Scientist: The target is 5-formyltetrahydrofolate cyclo-ligase from Cyclobacteriaceae.

Target sequence: MTKEEIRILFKEKRKQLKEEEIESLSTQIRQRVRDFLNDRKQLCHIHLFLPILKLKEVNIFPLIDELLLGGYELYTSILDTKSGVLETVCLTDIQDLDHDSWGIPIPRQKQVVSTDPIQLVLIPLLACDKNGNRIGYGKGYYDGFLSTLQSDVLKVGLNFFNPIDQIESEWHDILLDVCITPSEVFLF

Starting binder: GYDFDGADYAAVYIYDRKKGKLYQEVFDLEDKKEREGFKEFLEFFKDNLDKEEFKDLSVFIQLR

Here is the predicted structure of the unmutated complex.
């Protein structure tokens, strides 16, 4: 299967998940992420995504509040409407977060920061393989971001589905170090 | 220009602090009409977000 065929297949598999299943699977993934980080407490500068719930992404919103209370330094990427460029922003000060009626944390202000402190990135996936190759939502969007980071940054994919046998890779593709699914933590 | 080459989706989060309400809109950037709508949205907020009538809004955008 080509990368595009794999992308289409896993977009369809994700669409078939019901909301109850998404929450159950997300709860299992969040627990595995907590355990993974607890075993590696030196990794306290973490870049993460704000889940796009309409795309049925892994729901890590509850994890954001837990990590902030646990003393982690959190970062995310936001497209800035004035400059038109992708900025790295800090979510570290819980006093600067608002929460909507559903408990979703919302930055009150954007604090643009350097990526230099980032030690680990949580990456949303459609698919990955046994070698750490990944298929995401965009055609190389995360590769661009990851290429700007320190080479020793831990790249951790989150996915509802376990790794497949093989994805066709190009030598310049940036590999995952870890994939976390509801059933297992895969180290590559 | 805008820095969303290679992205399939843009999620726009608008938080209204007066109402305590979060709005989310997702644009499919592979759809030509939605991509143009997103560009128009960006141009609108580029020029207007600092105005008094929007002071209680926070807008942030995630790409995929």
């Amino acid at each position: 299967m080509t990368k595009e065929e794999i992308r289409i297949l896993f977009k369809e598999k994700r669409k078939q998940l019901k909301e109850e299943e998404i929450e159950s699977l997300s709860t299992q993934i969040r627990q595995r992420v907590r355990d993974f980080l607890n075993d590696r407490k030196q990794l306290c500068h973490i870049h993460l995504f704000l889940p796009i719930l309409k795309l049925k992404e892994v729901n890590i919103f509850p994890l954001i509040d837990e990590l902030l209370l646990g003393g982690y330094e959190l970062y995310t990427s936001i497209l800035d409407t004035k400059s038109g460029v992708l900025e790295t922003v800090c979510l570290t000060d819980i006093q600067d977060l608002d929460h909507d009626s559903w408990g979703i944390p919302i930055p009150r202000q954007k604090q643009v920061v350097s990526t230099d402190p980032i030690q680990l990135v949580l990456i949303p996936l459609l698919a990955c393989d046994k070698n750490g190759n990944r298929i995401g939502y965009g055609k190389g969007y995360y590769d661009g971001f990851l290429s700007t980071l320190q080479s020793d940054v831990l790249k951790v994919g989150l996915n509802f589905f376990n790794p497949i046998d093989q994805i066709e890779s190009e030598w310049h593709d940036i590999l995952l170090d870890v994939c976390i699914t509801p059933s297992e933590v895969f180290l590559f | 220009g805008y820095d969303f080459d290679g992205a399939d989706y843009a999620a726009v989060y608008i938080y209204d602090r007066k109402k305590g309400k979060l709005y989310q809109e997702v644009f499919d950037l592979e759809d030509k009409k939605e991509r143009e709508g997103f560009k128009e949205f960006l141009e609108f907020f580029k020029d207007n977000l600092d105005k008094e009538e929007f002071k209680d809004l926070s807008v942030f955008i995630q790409l995929r």

Colleague: The structures and binding effects here are all computed, and only experiments could confirm them.

Scientist: I'm thinking about Lys46His+Arg64Glu for the binder. Worth it?

Colleague: Probably not; binding is predicted to fall. Binder Arg64 forms a salt bridge with target Glu57, hydrogen-bonds to the Leu50 backbone and lies against Ile52, Pro124 and Tyr137. Glutamate keeps only Ile52 and puts a negative charge beside Glu57. That likely outweighs the backbone hydrogen bond His46 gains with target Lys82.

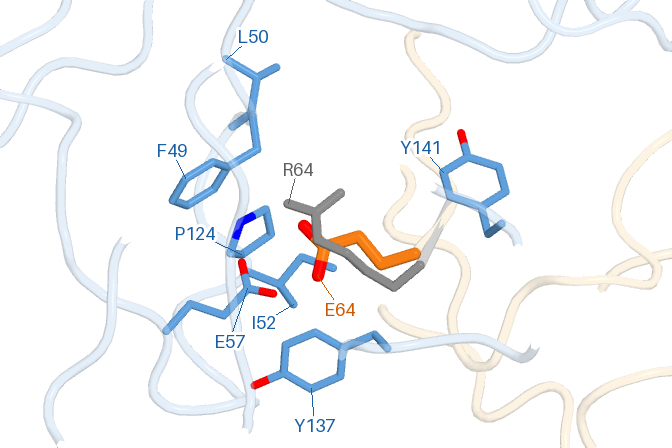
Arg64Glu near target Leu50, Ile52, Glu57 and Tyr137, with the old side chain gray, the new one orange and target residues blue. In every panel, a dashed line is a polar contact in that particular model; the text goes by what most predictions agree on, which may be fewer bonds.

Scientist: Is binding better after Tyr2Phe+Tyr13Phe+Phe60Met, or not?

Colleague: Better, the predictions say, so this becomes the incumbent. The binder's Phe2, in a loop, adds target Thr81 to its Gly84 contact. Strand residue Phe13 trades a hydrogen bond to the target's Pro51 backbone for packing against Leu50. Flexible Met60 settles among target Leu50, Ile78, Leu91 and Ile106. A closer nonpolar fit is plausible, though no single mutation can take the credit.

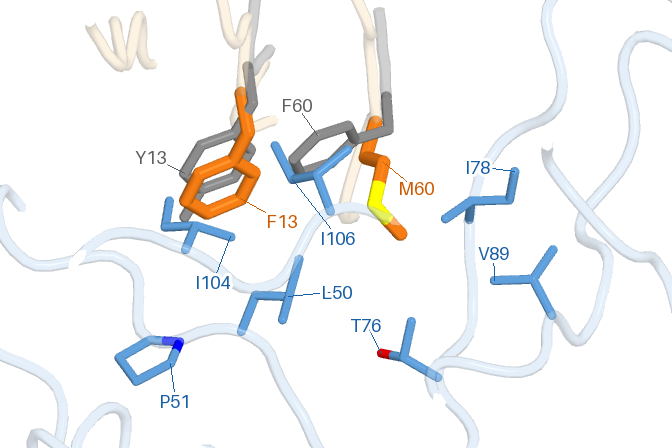
Phe60Met and Tyr13Phe with target Leu50, Pro51, Ile78 and Ile106.

Scientist: Statement: Phe4Met+Leu63Met would impair recognition of the target. True?

Colleague: Not true; predicted recognition stays steady, and the incumbent remains. In the binder's third strand, Met63 touches target Leu79 and Tyr141 just as leucine does. Met4 gives up phenylalanine's contact with Leu79, which seems affordable here.

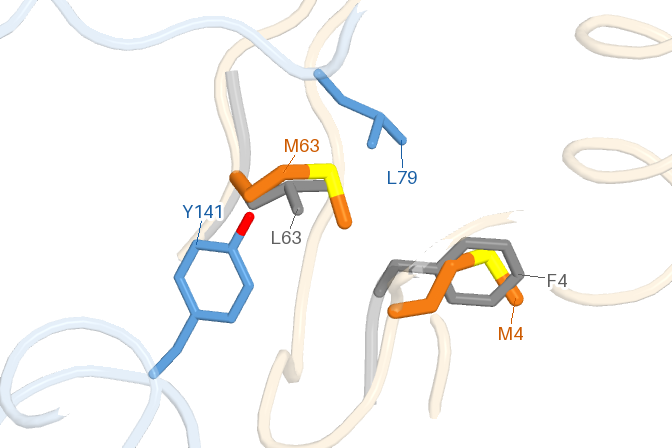
Leu63Met and Phe4Met beside target Leu79 and Tyr141.

Scientist: Would the Phe4Leu+Arg64Asn variant hurt the binder's grip on the target?

Colleague: Yes, it is expected to weaken binding. Binder Asn64 still hydrogen-bonds to target Glu57, but the salt bridge, the Leu50 backbone bond and the Pro124 contact go. A short, neutral amide probably cannot replace arginine's reach and charge. Leu4 also loses target Leu79.

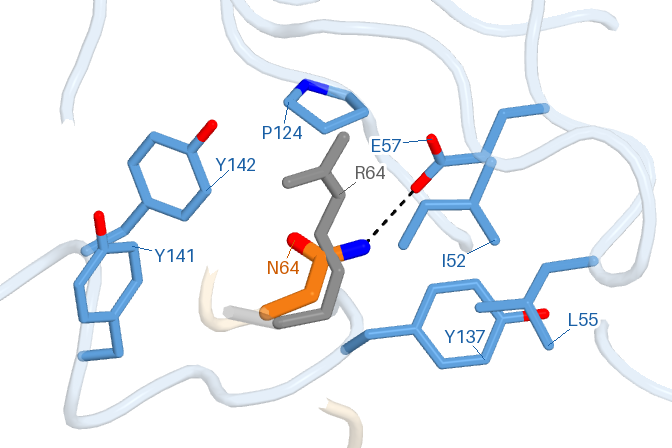
Arg64Asn among target Ile52, Glu57, Pro124 and Tyr137.

Scientist: Is Tyr9His+Gln62Ile+Leu63Phe worth making?

Colleague: Probably not; a large drop in binding is predicted. Binder Gln62 hydrogen-bonds to target Thr76 and the backbones of Leu50 and Ser77. Isoleucine's side chain cannot do that, so those polar groups may be left without partners. His9 loses target Tyr137, and although Phe63 adds target Leu86, binder Phe4 and Phe38 come away from Leu79.

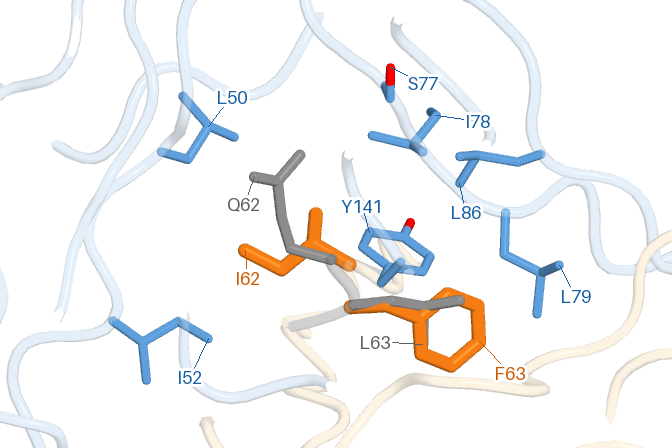
Gln62Ile and Leu63Phe with target Leu50, Ser77, Leu79, Leu86 and Tyr141.

Scientist: Does Asp8Ala+Lys46Arg give better binding?

Colleague: It does in the predictions, and it takes over as the incumbent. Ala8, in the binder's first strand, keeps target Tyr137 while giving up Gly138 and a salt bridge with Lys11. Arg46, on the helix, rests against target Thr81, which lysine only grazes. Perhaps the salt bridge does not repay the cost of stripping water from aspartate, but either mutation could be responsible.

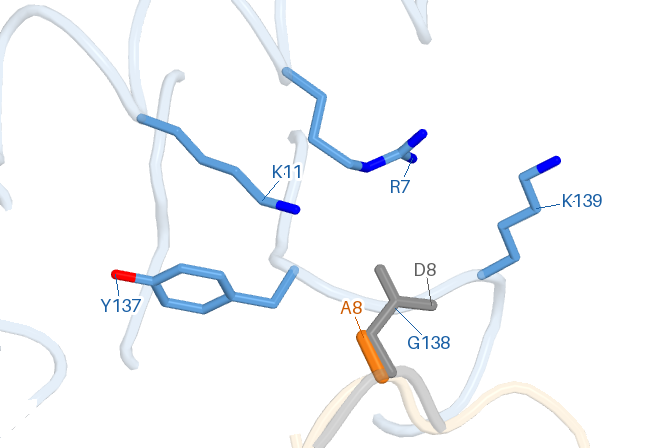
Asp8Ala near target Lys11, Tyr137 and Gly138.

Scientist: Suppose I say Ala11Arg+Phe13His+Arg17Leu impairs recognition. True?

Colleague: Not true; computed recognition is about the same, so the incumbent stays. Binder Arg11 adds hydrogen bonds to the target's Leu50 and Pro51 backbones, and Leu17 meets target Gln95. However, His13 trades target Leu50 for Ile106, and binder Gln62 loses its own bond to Leu50. The gains and losses may cancel.

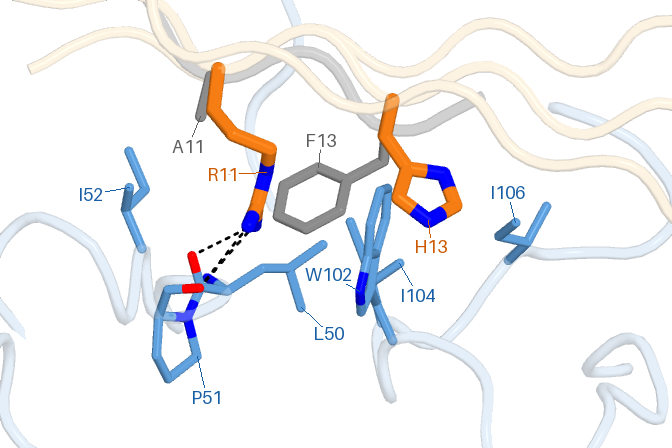
Phe13His and Ala11Arg with target Leu50, Pro51, Ile52, Ile104 and Ile106.

Scientist: Would Tyr15Trp+Gln62Val+Leu63Phe loosen the binder's grip?

Colleague: Yes, predicted binding is far weaker. Binder Val62 touches only target Ile52, with all of glutamine's hydrogen bonds gone, and Trp15 loses target Gln95. Phe63 again reaches target Leu86 while binder Phe4 and Phe38 leave Leu79. Both variants with a nonpolar residue at 62 also carry Phe63, so lost bonds and crowding cannot be separated as causes.

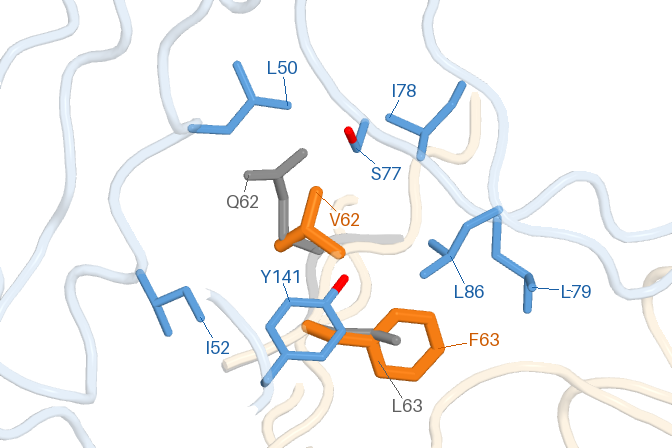
Gln62Val and Leu63Phe with target Leu50, Ile52, Ser77, Leu79 and Leu86.

Scientist: What about Ala7Tyr+Leu42Ser+Val59Ser? Worth it?

Colleague: Probably not; the model has binding falling. Binder Tyr7 reaches target Leu86, and Ser59 gains a backbone hydrogen bond with target Lys110. But small, polar Ser42 takes a helix contact away from target Leu79, and binder Asp3 loses its backbone bond to target Gly84. Those losses may matter more.

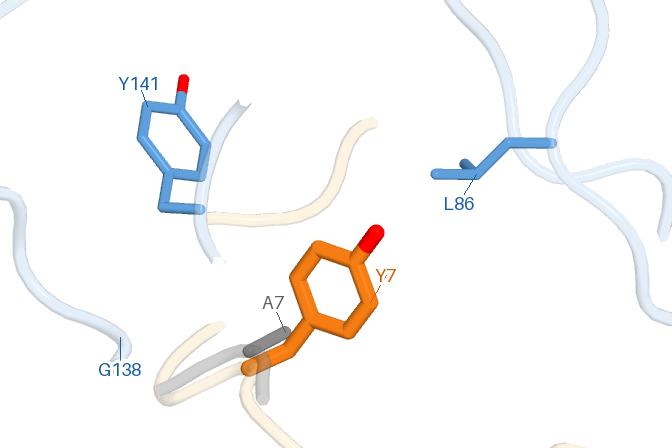
Ala7Tyr near target Leu86, Gly138 and Tyr141.

Scientist: Is binding better after Phe2Met+Asp3Ser+Leu49Val?

Colleague: No, it's predicted to be worse. Binder Phe2 lies against target Thr81 and Gly84, while Asp3 bonds backbone to backbone with Gly84 and touches Val85. Met2 finds no stable contact and Ser3 only skims the surface, suggesting that this loop comes loose. Binder position 49 is marginal with either side chain.

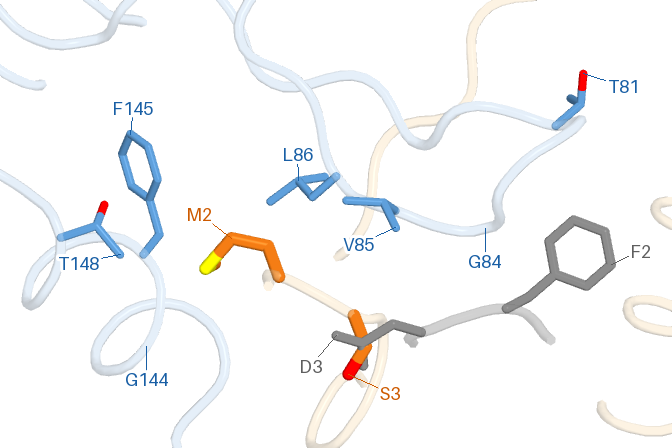
Asp3Ser and Phe2Met beside target Thr81, Gly84 and Val85.

Scientist: Statement: Phe2Leu+Arg64Val would impair recognition. True?

Colleague: True, and the predicted loss is large. Binder Val64 retains target Ile52 and Tyr137 but has no charge for Glu57 and no side-chain donor for the Leu50 backbone. Nonpolar contact alone seems insufficient there. Leu2, like methionine, also fails to hold target Thr81 and Gly84.

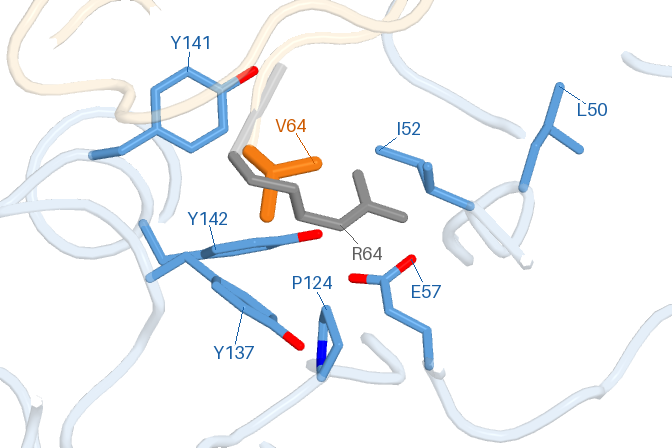
Arg64Val among target Leu50, Ile52, Glu57 and Tyr137.

Scientist: Would the Phe4Ile+Ala8Asp+Met60Leu variant hurt binding?

Colleague: Yes, weaker binding is expected. Shorter, branched Leu60 on the binder keeps target Leu50 and Ile78 but misses Ile106 and Pro107, and Ile4 hardly reaches target Leu79. Asp8 restores the salt bridge with target Lys11, which is not enough to rescue this combination.

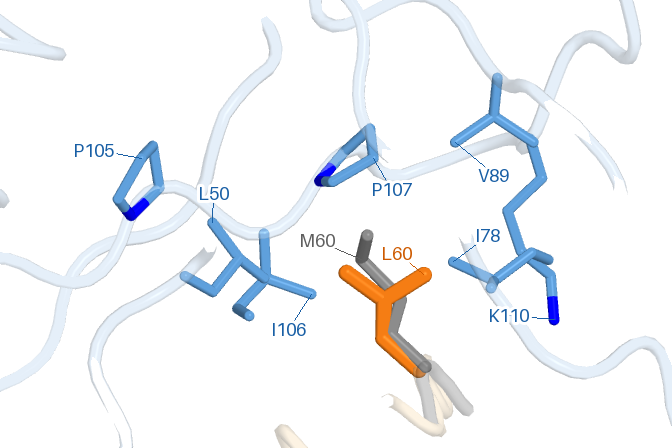
Met60Leu with target Leu50, Ile78, Ile106 and Pro107.

Scientist: I'm considering Tyr15Leu+Arg17Lys+Leu63Gln. Is it worthwhile?

Colleague: Probably not; predicted binding declines. The ring of binder Tyr15 spans target Gln95, Leu97 and Ile106, whereas leucine reaches only Gln95. Polar Gln63 keeps target Tyr141 but loses Leu79. Lys17's contact with Gln95 apparently cannot make up for the lost hydrophobic packing.

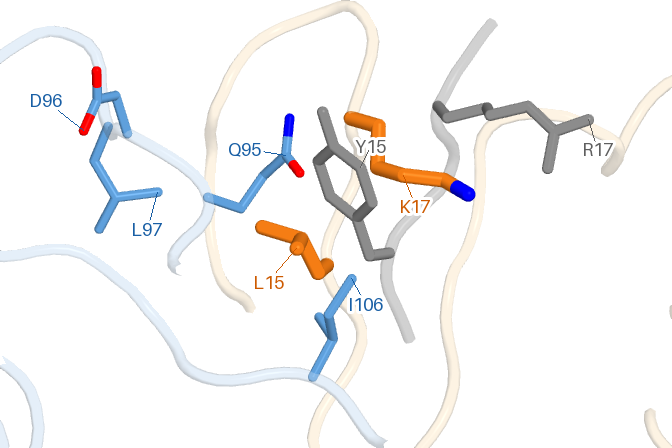
Tyr15Leu and Arg17Lys near target Gln95, Leu97 and Ile106.

Scientist: Is binding better with Tyr9Leu+Arg17Tyr+Val26Trp, or not?

Colleague: Not better; it's predicted to be about unchanged, and the incumbent stands. Binder Leu9 preserves the contacts with target Leu55 and Tyr137, and Trp26 swaps target Ile52 for Leu55. Tyr17, in a loop, lies against target Gln95 and Arg108 and hydrogen-bonds to the Ile106 and Arg108 backbones. The contacts don't explain why that brings no gain.

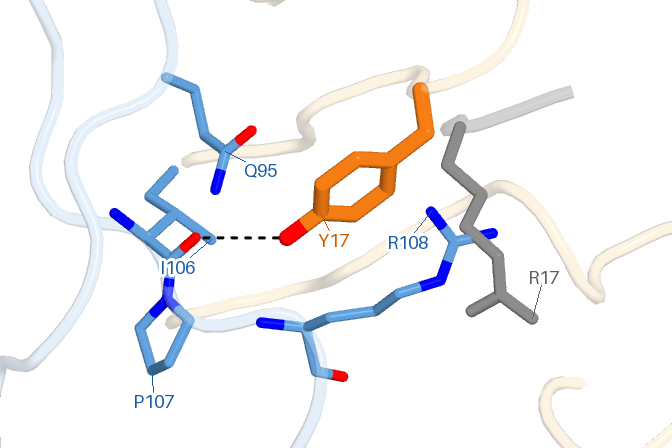
Arg17Tyr with target Gln95, Ile106 and Arg108.

Scientist: True or false: Met60Phe+Gln62Arg would impair recognition.

Colleague: True, according to the predictions. Binder Arg62 bonds to the target's Leu50 and Pro51 backbones but gives up Thr76 and Ser77, so being a hydrogen-bond donor seems not to be enough. Phe60 loses target Leu50 and Ile78. It reaches both in the starting binder, so its neighbors may be displacing it here.

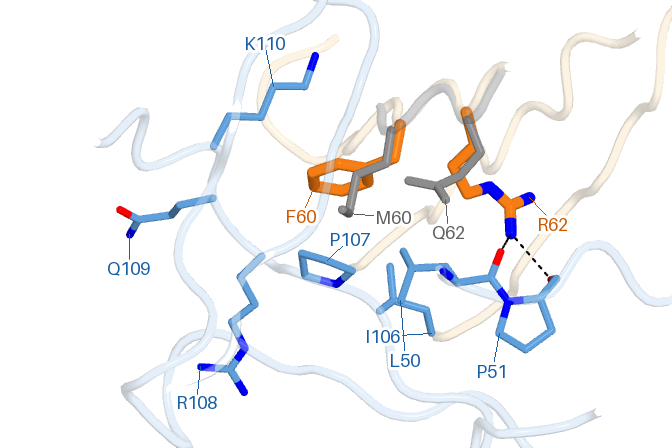
Met60Phe and Gln62Arg with target Leu50, Pro51, Ile106, Pro107 and Lys110.

Scientist: Would Ala7Val+Val59Glu weaken the grip?

Colleague: Yes, that's the prediction. Binder Glu59 gains a salt bridge and a backbone hydrogen bond with target Lys110. However, Val7 makes no lasting contact, and nearby Asp3 and Phe4 lose their hold on target Gly84 and Leu79, respectively. A branched residue at 7 may disturb that loop.

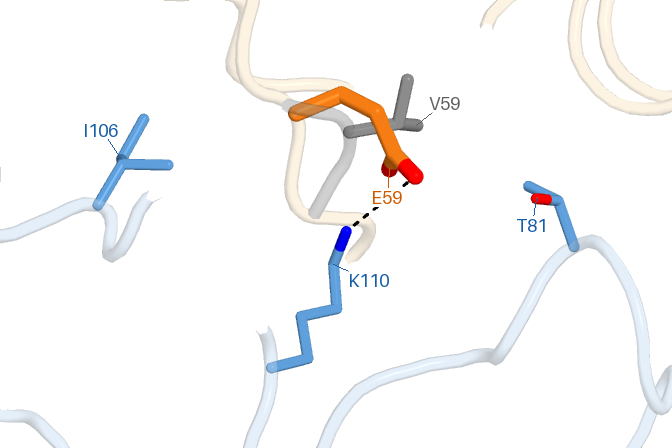
Val59Glu near target Ile106 and Lys110.

Scientist: Is Phe2Arg+Gly6Ala+Gln62Glu worth a try?

Colleague: Probably not; binding is expected to drop. Binder Glu62 keeps the hydrogen bond to target Thr76 but loses those to the Leu50 and Ser77 backbones, presumably because it lacks glutamine's amide NH2 to offer their carbonyls. Arg2 only brushes target Gly84, while Ala6 preserves the backbone bond to target Lys139.

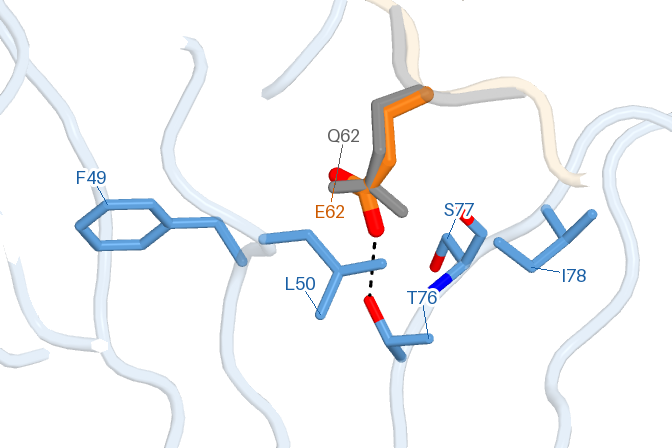
Gln62Glu with target Leu50, Thr76 and Ser77.

Scientist: Does binding improve after Leu22Met+Phe38Trp+Leu63Met?

Colleague: No, it's computed to be worse. Binder Met22 adds target Ile106 to its Ile104 contact, Trp38 still meets target Leu79, and Met63 keeps leucine's partners. The only loss is between binder Phe2 and target Thr81, so the contacts offer little explanation. Met63 is tolerated alongside Met4, which casts more suspicion on the other two mutations.

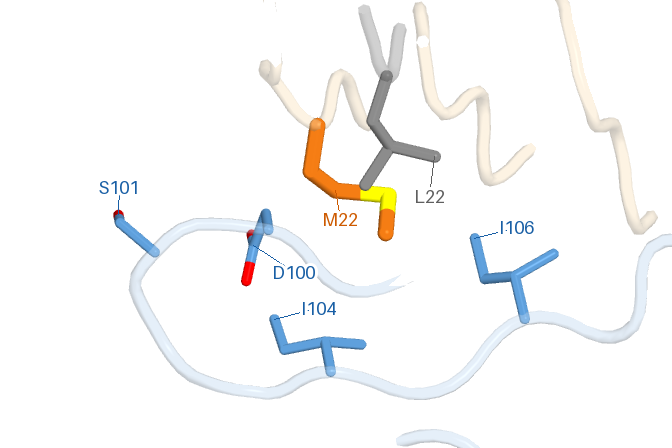
Leu22Met beside target Ile104 and Ile106.

Scientist: Which design comes out best overall?

Colleague: The incumbent carrying Tyr2Phe+Asp8Ala+Tyr13Phe+Lys46Arg+Phe60Met. It is predicted to bind far better than the starting design, with a confidently modelled interface.

Its sequence is: GFDFDGAAYAAVFIYDRKKGKLYQEVFDLEDKKEREGFKEFLEFFRDNLDKEEFKDLSVMIQLR

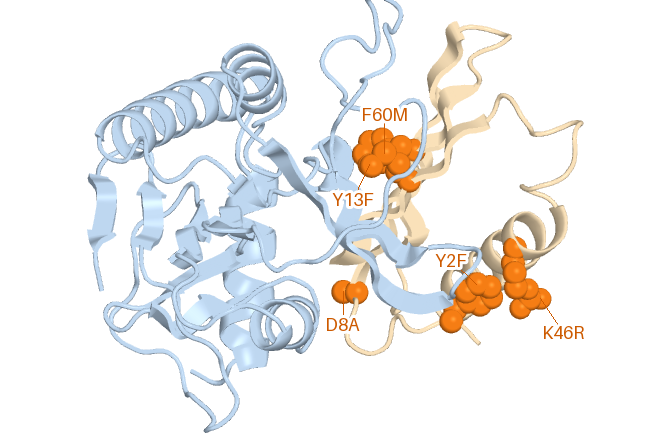
The final complex, with the target pale blue, the binder pale orange and side chains that differ from the start as orange spheres.

Scientist: So what does this target want from a binder?

Colleague: The mutations come in groups, so single positions are judged by inference, but the predictions favor an interface built around the binder's third strand. That means methionine at 60 reaching from target Leu50 and Ile78 to Ile106, and Ile61 pairing its backbone with target Leu79. It also means glutamine at 62 for target Leu50, Thr76 and Ser77, leucine or perhaps methionine at 63, and arginine at 64 for target Glu57 and the Leu50 backbone.

Around that strand, they favor aromatic rings at binder positions 2, 13 and 15, nonpolar Phe38 and Leu42 covering target Leu79, and Ala8 together with Arg46. The opening loop does best with its backbone bonds to target Gly84 and Lys139 intact.

They argue against replacing Gln62 or Arg64, dropping the ring at 2, or putting phenylalanine or a polar residue at 63. Extra salt bridges to target Lys11 or Lys110 bring no predicted gain in variants that give up packing elsewhere.